# Designing an antibody against a YolD-like protein

The target is a YolD-like protein from Cytophagales.

Target sequence: MKTVEKIEKEQIKQLKFCRKEVLADKDARKKRDFDLMRAQALGNLLKNKVSITFETADEKVYQVQTTIWAVGSEFVCLKSDISIPINSIIEIE

Starting antibody Fv, with heavy (HC) and light (LC) chains each numbered sequentially: VH: EVQLQQSGAELVRPGALVKLSCKASGFTDDDPDIHWVKQRPEQGLEWIGWINPYRGALIYDPRFRGKASITADTSSNTAYLQLSSLTSEDAAVYYCATDGSSTSAPLAYWGQGTTLTVSA VL: DIQMTQSPSSLFASLGGKVTITCKASQDIDKDVAWFQHKPGKGPRLLIHYASRLAPGIPSRFSGSGSGRDYSFSISNLEPEDIATYYCLQYDHPMTFGGGTKLEIK

Folding the sequences together gives this model.
């Protein structure tokens, strides 16, 4: 069981990610994609914060509360200089 | 040392199209991003948009959709701002800017600016 | 988008004095506020980011504070080179400048 640590988005830039997909279940990956699309659409309209749970290269799990600037094909950008690889994301709430 | 070099001043006619450039150098990481900012003396600073081609992201302020088009060439670390259907309200100094990578400081580095003049 | 209401639009102050400029965001922006100095003929200069952190090379007579929606920026021991227009910037989602404050010093 992995402990989820809350983190400030400014600390994310110092974290290391690998390109490993953290969700083995294909349905979980599809849900993540839909949640990101929904979060981007609602965030652009309503400026709402979301909770993003993600895993770093050392297999630690973090959670950040933040707005989303953009969702690209492989990355979610939280600010212009802070991004999280989509394949490192466990959950968006 | 991060440097942003912008293209030279432009004099254009109303209704024309112009493409401004911003070449980035001196980055310590592999993925620079570029913001564009408009400055008119009495209107202050206006953020136009942002591109990060390495992360696949592009955002415009709603007021510049349809007016501005931002692109980038990763092989030359150059970003472009294209402005269409020019009017006198587009006459301004246009800056490119980028963030401080080590401090997460927004718009820490600025280009020298490109003056755009629109004359009938 | 997130609006930044900057006050006052202009200021008059004395050398050696202190001024304070405020910005109010239309929603909570989580300290994602920066402050810039802009002089004619030059690009803007970053002074403060994340509400209170001095940018490299900026003297400590510049300061910032605030949280939530309400932020302030102060200059103490005013010097002639501080004559400029000052802008706040929110960068929580995505970016919005305040309207600016013109500072004049006598």
């Amino acid at each position: 069981m992995k402990t989820v640590e809350k983190i400030e988005k400014e600390q994310i830039k110092q974290l290391k990610f690998c390109r490993k997909e953290v969700l083995a279940d294909k349905d979980a990956r599809k849900k993540r994609d839909f949640d990101l699309m929904r979060a981007q659409a609602l965030g652009n309209l309503l400026k709402n914060k979301v909770s993003i749970t993600f895993e770093t290269a050392d297999e630690k799990v973090y959670q950040v509360q933040t707005t989303i600037w953009a969702v690209g094909s492989e990355f979610v950008c939280l600010k212009s200089d802070i991004s999280i690889p989509i394949n490192s994301i466990i959950e968006i709430e | 040392e991060v440097q942003l070099q912008q293209s030279g001043a432009e004099l254009v006619r109303p209704g024309a199209l112009v493409k401004l450039s911003c070449k980035a150098s001196g980055f310590t990481d592999d993925d620079p991003d570029i913001h564009w900012v408009k400055q008119r003396p009495e209107q202050g600073l206006e953020w136009i948009g942002w591109i990060n081609p390495y992360r696949g992201a592009l955002i415009y302020d709603p007021r510049f959709r349809g007016k501005a088009s931002i692109t980038a060439d990763t092989s030359s670390n150059t970003a472009y701002l294209q402005l269409s259907s020019l009017t006198s309200e587009d006459a301004a100094v246009y800056y490119c800017a980028t963030d401080g990578s080590s401090t997460s400081a927004p718009l820490a580095y600025w280009g020298q600016g490109t003056t755009l003049t629109v004359s009938a | 988008d997130i609006q930044m209401t900057q006050s006052p639009s202009s200021l008059f102050a004395s050398l050696g004095g202190k001024v304070t400029i405020t910005c109010k965001a239309s929603q909570d922006i989580d300290k994602d506020v920066a402050w810039f100095q802009h002089k004619p003929g030059k690009g803007p200069r970053l002074l403060i980011h994340y509400a209170s952190r001095l940018a490299p090379g900026i003297p400590s007579r510049f300061s910032g504070s605030g949280s939530g929606r309400d932020y302030s920026f102060s200059i103490s021991n005013l010097e002639p080179e501080d004559i400029a227009t000052y802008y706040c910037l929110q960068y929580d989602h995505p970016m919005t400048f305040g309207g600016g404050t013109k500072l004049e010093i006598k």

Every structure and effect described here comes from computational prediction, and real binding may differ.

## HC S104→D + LC M95→R

What happens when both positions take a charge? The variant ranks far worse than the starting design, our first reference. Originally, HC S104 hydrogen-bonds to target D81 and LC M95 rests against target W69. The variant cannot be placed reliably, so its contacts are unknown. Aspartate might repel D81, and arginine might fit poorly beside W69, but their effects cannot be separated.

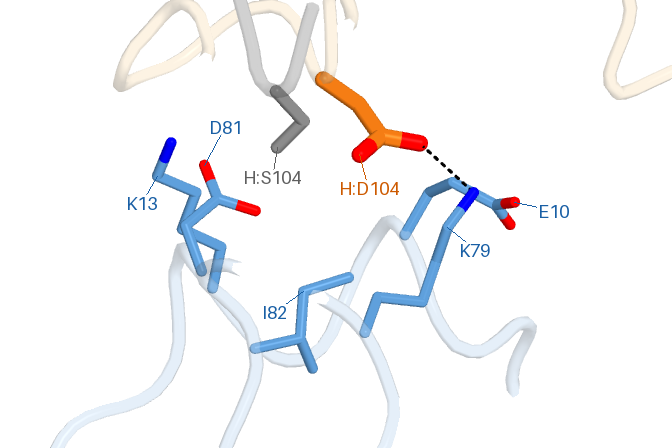
HC S104→D near target E10, K13, K79 and D81, with the old side chain gray, the new one orange and target residues blue. Dashes in these pictures mark polar contacts in a single prediction; the text counts only contacts that most of the models share.

## HC S101→T

Does an extra methyl group in CDR-H3 matter? The ranking stays about level, so the reference stands. Both serine and threonine hydrogen-bond to target K13 through their backbone, which probably explains why this small side-chain change passes unnoticed.

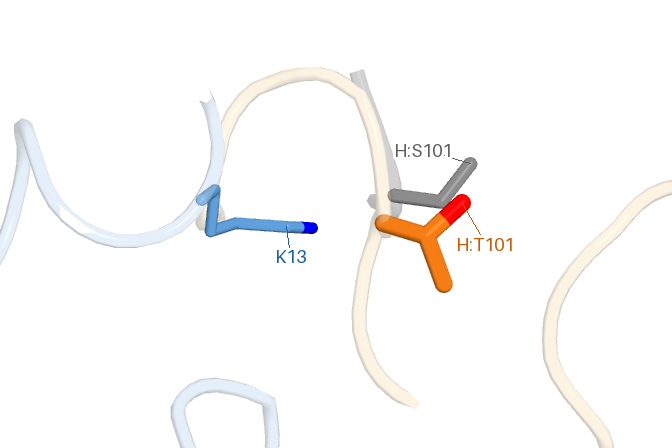
HC S101→T beside target K13.

## HC W50→D + HC S102→Y + LC Y91→H

How does the design respond to moving its aromatic residues around? Predicted binding is much weaker, and the swaps are dropped. In the reference, HC W50 lies against target W69, C77 and S80, HC S102 grazes K13, and LC Y91 leans on K79. No dependable pose emerges for the variant. Trading a broad tryptophan ring for a small acid is a plausible cause, though it is not tested alone.

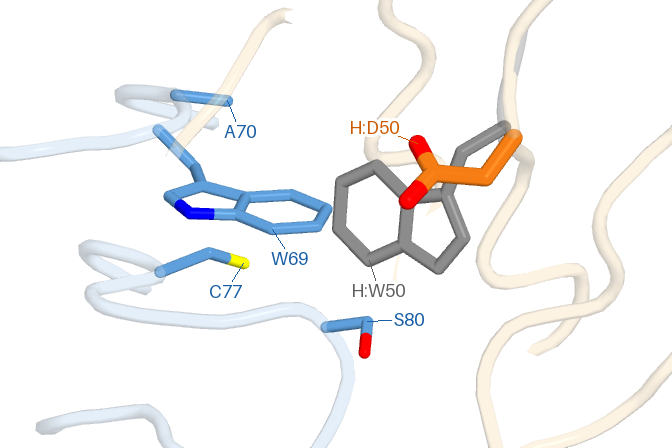
HC W50→D near target W69, A70, C77 and S80, with the variant overlaid on the earlier design's pose.

## HC D33→F + LC D92→G

What if two aspartates give way to a ring and a glycine? Predicted binding is essentially unchanged, and neither swap is kept. HC F33 packs against target S80 and D81, which the aspartate only brushed. LC G92 gives up a salt bridge to target K9 and backbone hydrogen bonds to T67 and W69. Gains and losses may cancel.

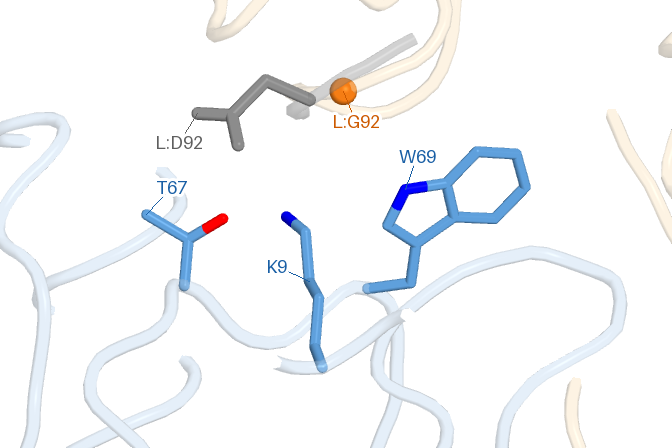
LC D92→G with target K9, T67 and W69.

## HC G100→E + LC D30→M + LC M95→Y

What comes of editing CDR-H3, CDR-L1 and CDR-L3 together? This variant ranks worse and is set aside. Beforehand, HC G100 skims target K13 and D81, LC D30 sits near the like-charged E8, and LC M95 contacts W69. The new pose is too uncertain to interpret. This is the second setback involving LC M95, which hints that methionine suits the site, although other swaps accompany it both times.

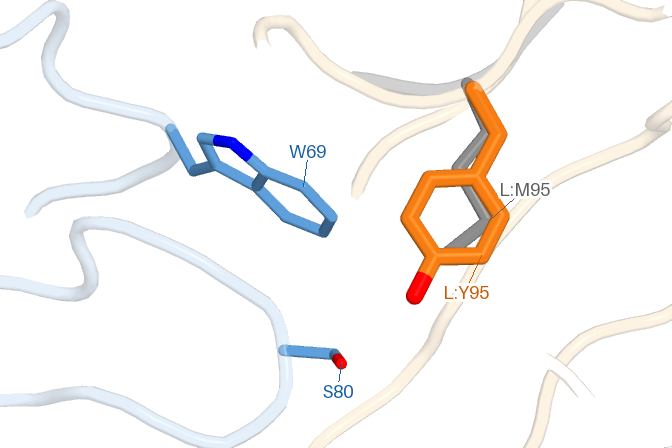
LC M95→Y near target W69 and S80.

## HC N52→G + HC I59→L + HC S104→E

What do two CDR-H2 swaps and an acid in CDR-H3 do? The variant ranks about the same, leaving the reference in place. HC 52 loses a faint contact with target S80, and HC L59 holds W69 but lets go of A70. HC E104 lies against target E10 instead of bonding to D81. Evidently this position can accept an acid, so charge alone is a doubtful explanation for the earlier result with aspartate.

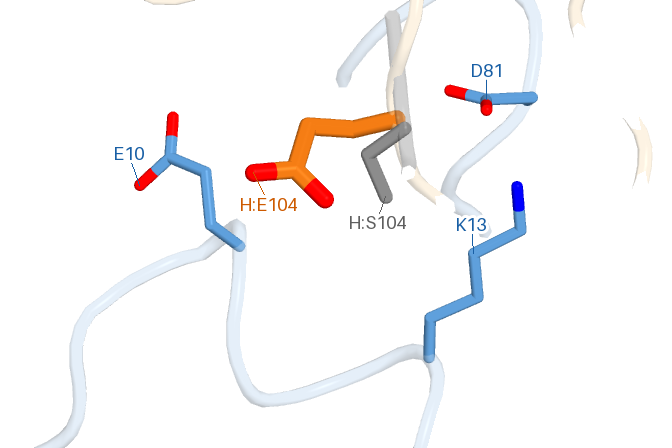
HC S104→E among target E10, K13 and D81.

## HC A57→F

What does a large ring do in place of this CDR-H2 alanine? The variant is predicted to bind more tightly and becomes the reference. Alanine scarcely reaches target A70 and C77, whereas phenylalanine spreads over A70, G72, F75, V76 and C77. The ring probably covers a mostly nonpolar patch on the target's strands that alanine leaves open.

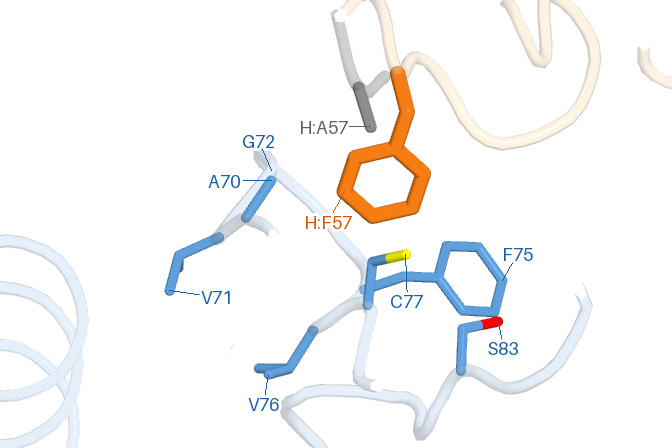
HC A57→F with target A70, G72, F75, V76 and C77.

## HC L58→I + LC Y91→D + LC P94→G

How does a reworked CDR-L3 fare alongside a conservative CDR-H2 swap? It ranks better, and all three swaps carry forward. LC Y91 packed against target K79, while D91 forms a salt bridge with it and a backbone hydrogen bond to W69. LC G94 loses most of proline's contact with W69, and HC 58 makes no lasting target contact either way. The new charge pair is the likeliest contributor, but no variant isolates it.

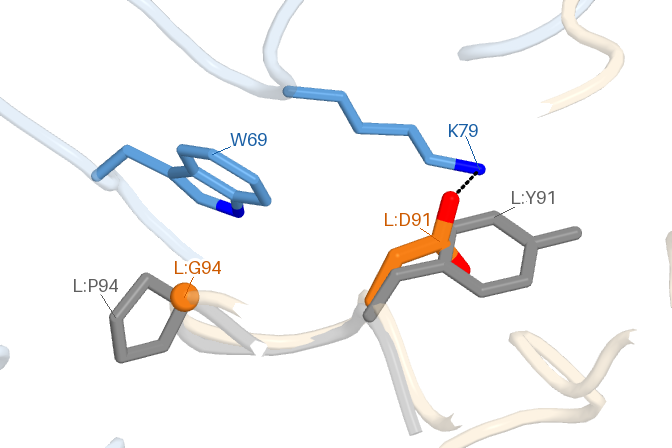
LC Y91→D + LC P94→G beside target W69 and K79.

## HC F57→I

What changes when a branched side chain replaces the ring? Predicted binding is far weaker, so phenylalanine stays. Where the ring packs across the target from A70 to C77, isoleucine only grazes A70, G72, F75 and C77. Being hydrophobic is apparently not enough: reach and shape seem to count as well.

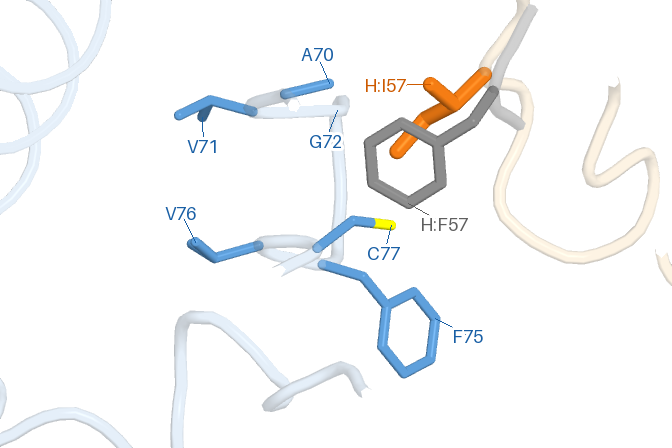
HC F57→I with target A70, V71, G72, F75, V76 and C77.

## HC D99→W + LC D30→L + LC Y50→D

What follows from removing two acids and adding another? The result ranks worse, and the reference is retained. HC W99 contacts target K13 and D81 but lacks aspartate's hydrogen bond to S80. LC L30 still touches target K49, without the salt bridge D30 makes in the reference. LC D50 puts a negative charge beside target E10, where tyrosine packed. Any of these could contribute.

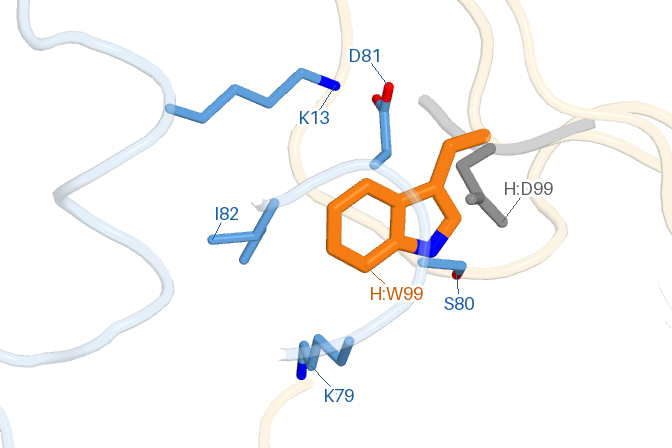
HC D99→W near target K13, K79, S80 and D81.

## HC D33→S + LC G94→P

What is the effect of a serine in CDR-H1 and proline's return to CDR-L3? Predicted binding is stronger, making this the new reference. LC P94 again packs against target W69, which glycine hardly touched, and neighbouring LC H93 settles against T67. HC S33 only brushes target S80, and the swap removes an acid from the vicinity of D81. Restored packing and reduced repulsion are both plausible, and their shares are unknown.

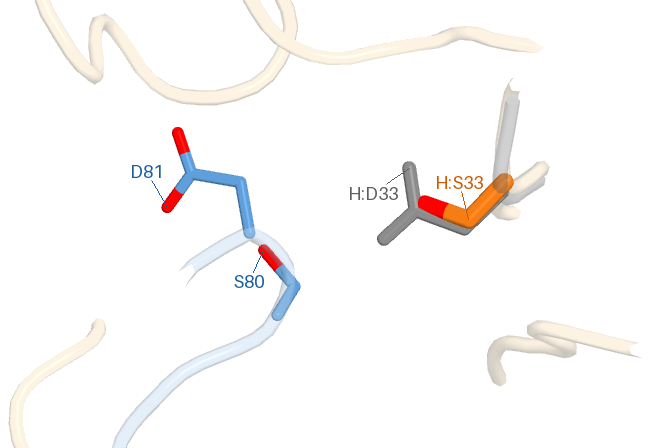
HC D33→S near target S80 and D81.

## HC D99→K

With acidic target D81 nearby, what does reversing this charge do? The variant is predicted to bind more weakly, so aspartate remains. Lysine still lies against D81, but it loses the hydrogen bond to target S80 and approaches the positive K13. Tryptophan lost that bond too, suggesting that it is worth more than relief from the neighbouring acid.

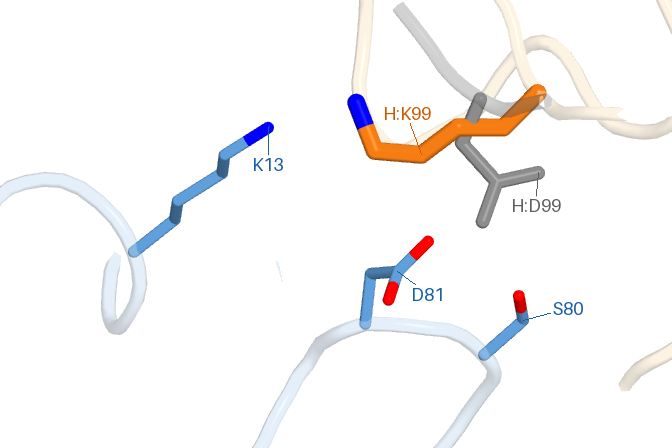
HC D99→K among target K13, S80 and D81.

## HC R55→E + LC D30→G + LC D32→E

How does the design take a rearrangement of charges in CDR-H2 and CDR-L1? Its ranking barely moves, and the swaps are not adopted. HC E55 contacts target F75 and hydrogen-bonds to S83, just as arginine does. LC G30 sheds both a salt bridge to target K49 and an unfavorable approach to E8, which may offset each other. LC E32 preserves the salt bridges to target K9 and K79.

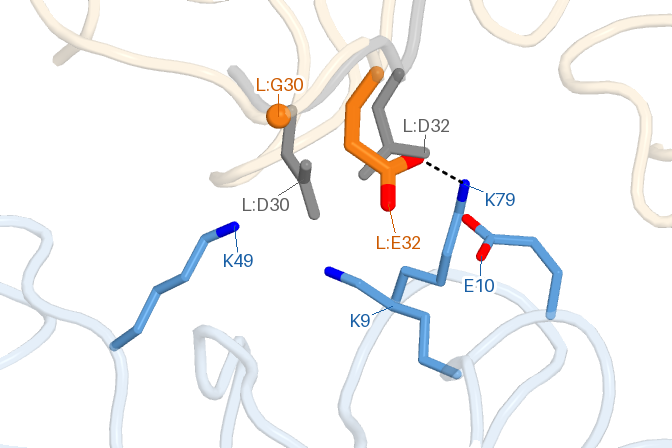
LC D32→E + LC D30→G with target K9, E10, K49 and K79.

## LC P94→L

What if leucine takes proline's place in CDR-L3? Predicted binding holds steady, and proline is kept. Both residues pack against target W69. Together with glycine's poor contact, this suggests that a nonpolar side chain here matters more than proline's rigidity.

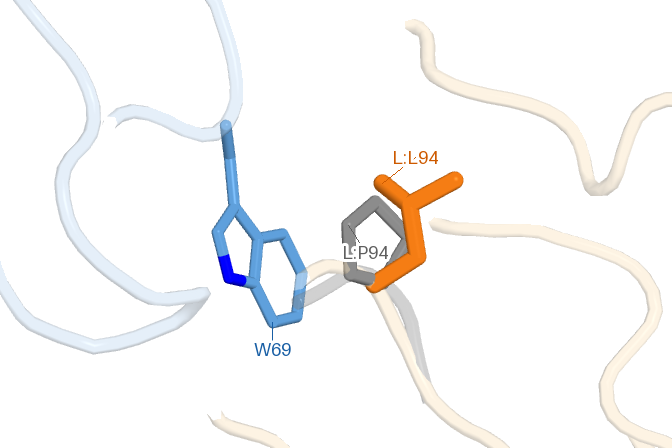
LC P94→L beside target W69.

## HC R55→K

Does it matter which basic residue sits here? The two rank about equally, so the reference stands. Lysine repeats arginine's contact with target F75 and its hydrogen bond to S83. Since glutamate does so too, a long side chain with a polar tip seems sufficient, whatever its charge.

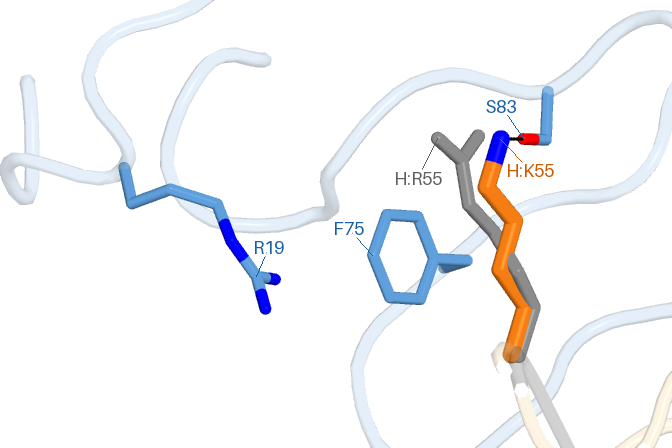
HC R55→K near target R19, F75 and S83.

## HC F57→M

How does a flexible side chain compare with the ring? Methionine ranks worse and is not kept. It retains target A70 and C77 but loses G72, F75 and V76, while HC W50 loses its packing against target W69. The drop is smaller than with isoleucine, perhaps because methionine still covers part of the patch.

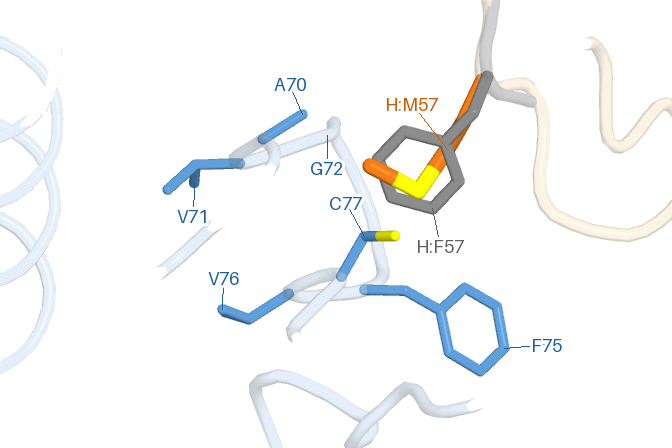
HC F57→M with target A70, V71, G72, F75, V76 and C77.

## The resulting design

The best design is the reference established by HC D33→S + LC G94→P. Relative to the start, it carries HC D33→S + HC A57→F + HC L58→I + LC Y91→D. It ranks far better than the starting design, and its interface is predicted with confidence.

Final sequence: VH: EVQLQQSGAELVRPGALVKLSCKASGFTDDDPSIHWVKQRPEQGLEWIGWINPYRGFIIYDPRFRGKASITADTSSNTAYLQLSSLTSEDAAVYYCATDGSSTSAPLAYWGQGTTLTVSA VL: DIQMTQSPSSLFASLGGKVTITCKASQDIDKDVAWFQHKPGKGPRLLIHYASRLAPGIPSRFSGSGSGRDYSFSISNLEPEDIATYYCLQDDHPMTFGGGTKLEIK

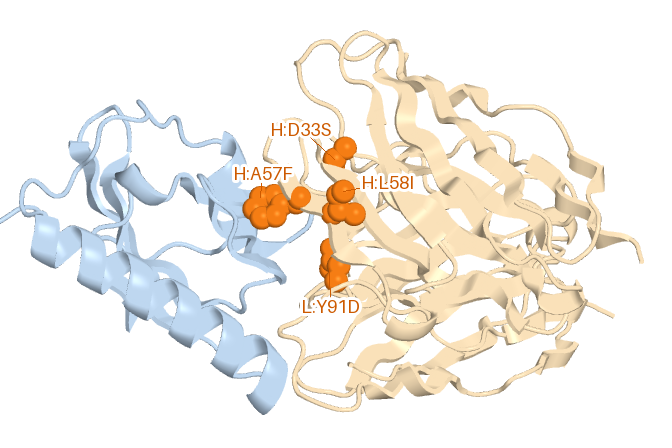
The whole final complex, with the target pale blue, the binder pale orange and side chains that differ from the start as orange spheres.

## What this target wants from a binder

The predictions most clearly favor an aromatic ring at HC 57, covering target A70, G72, F75, V76 and C77. Alanine, isoleucine and methionine all rank below phenylalanine. Next door, target W69 is surrounded by nonpolar side chains from HC W50, HC I59, LC P94 and LC M95. Leucine serves equally well at LC 94.

The target's lysines pair with light-chain acids: K79 with LC D91 and D32, and K9 with LC D32 and D92. Keeping this cluster looks sensible, though LC D92 can be lost in one combination without a net cost. HC 99 favors aspartate, probably for its hydrogen bond to target S80. HC 55 accepts long polar side chains of either charge, and HC 101 takes serine or threonine.

The predictions argue against removing the ring at HC 57 or placing lysine at HC 99, near target K13. On weaker evidence from combined swaps, they also discourage replacing HC W50 or LC M95, and putting an acid at LC 50 beside target E10.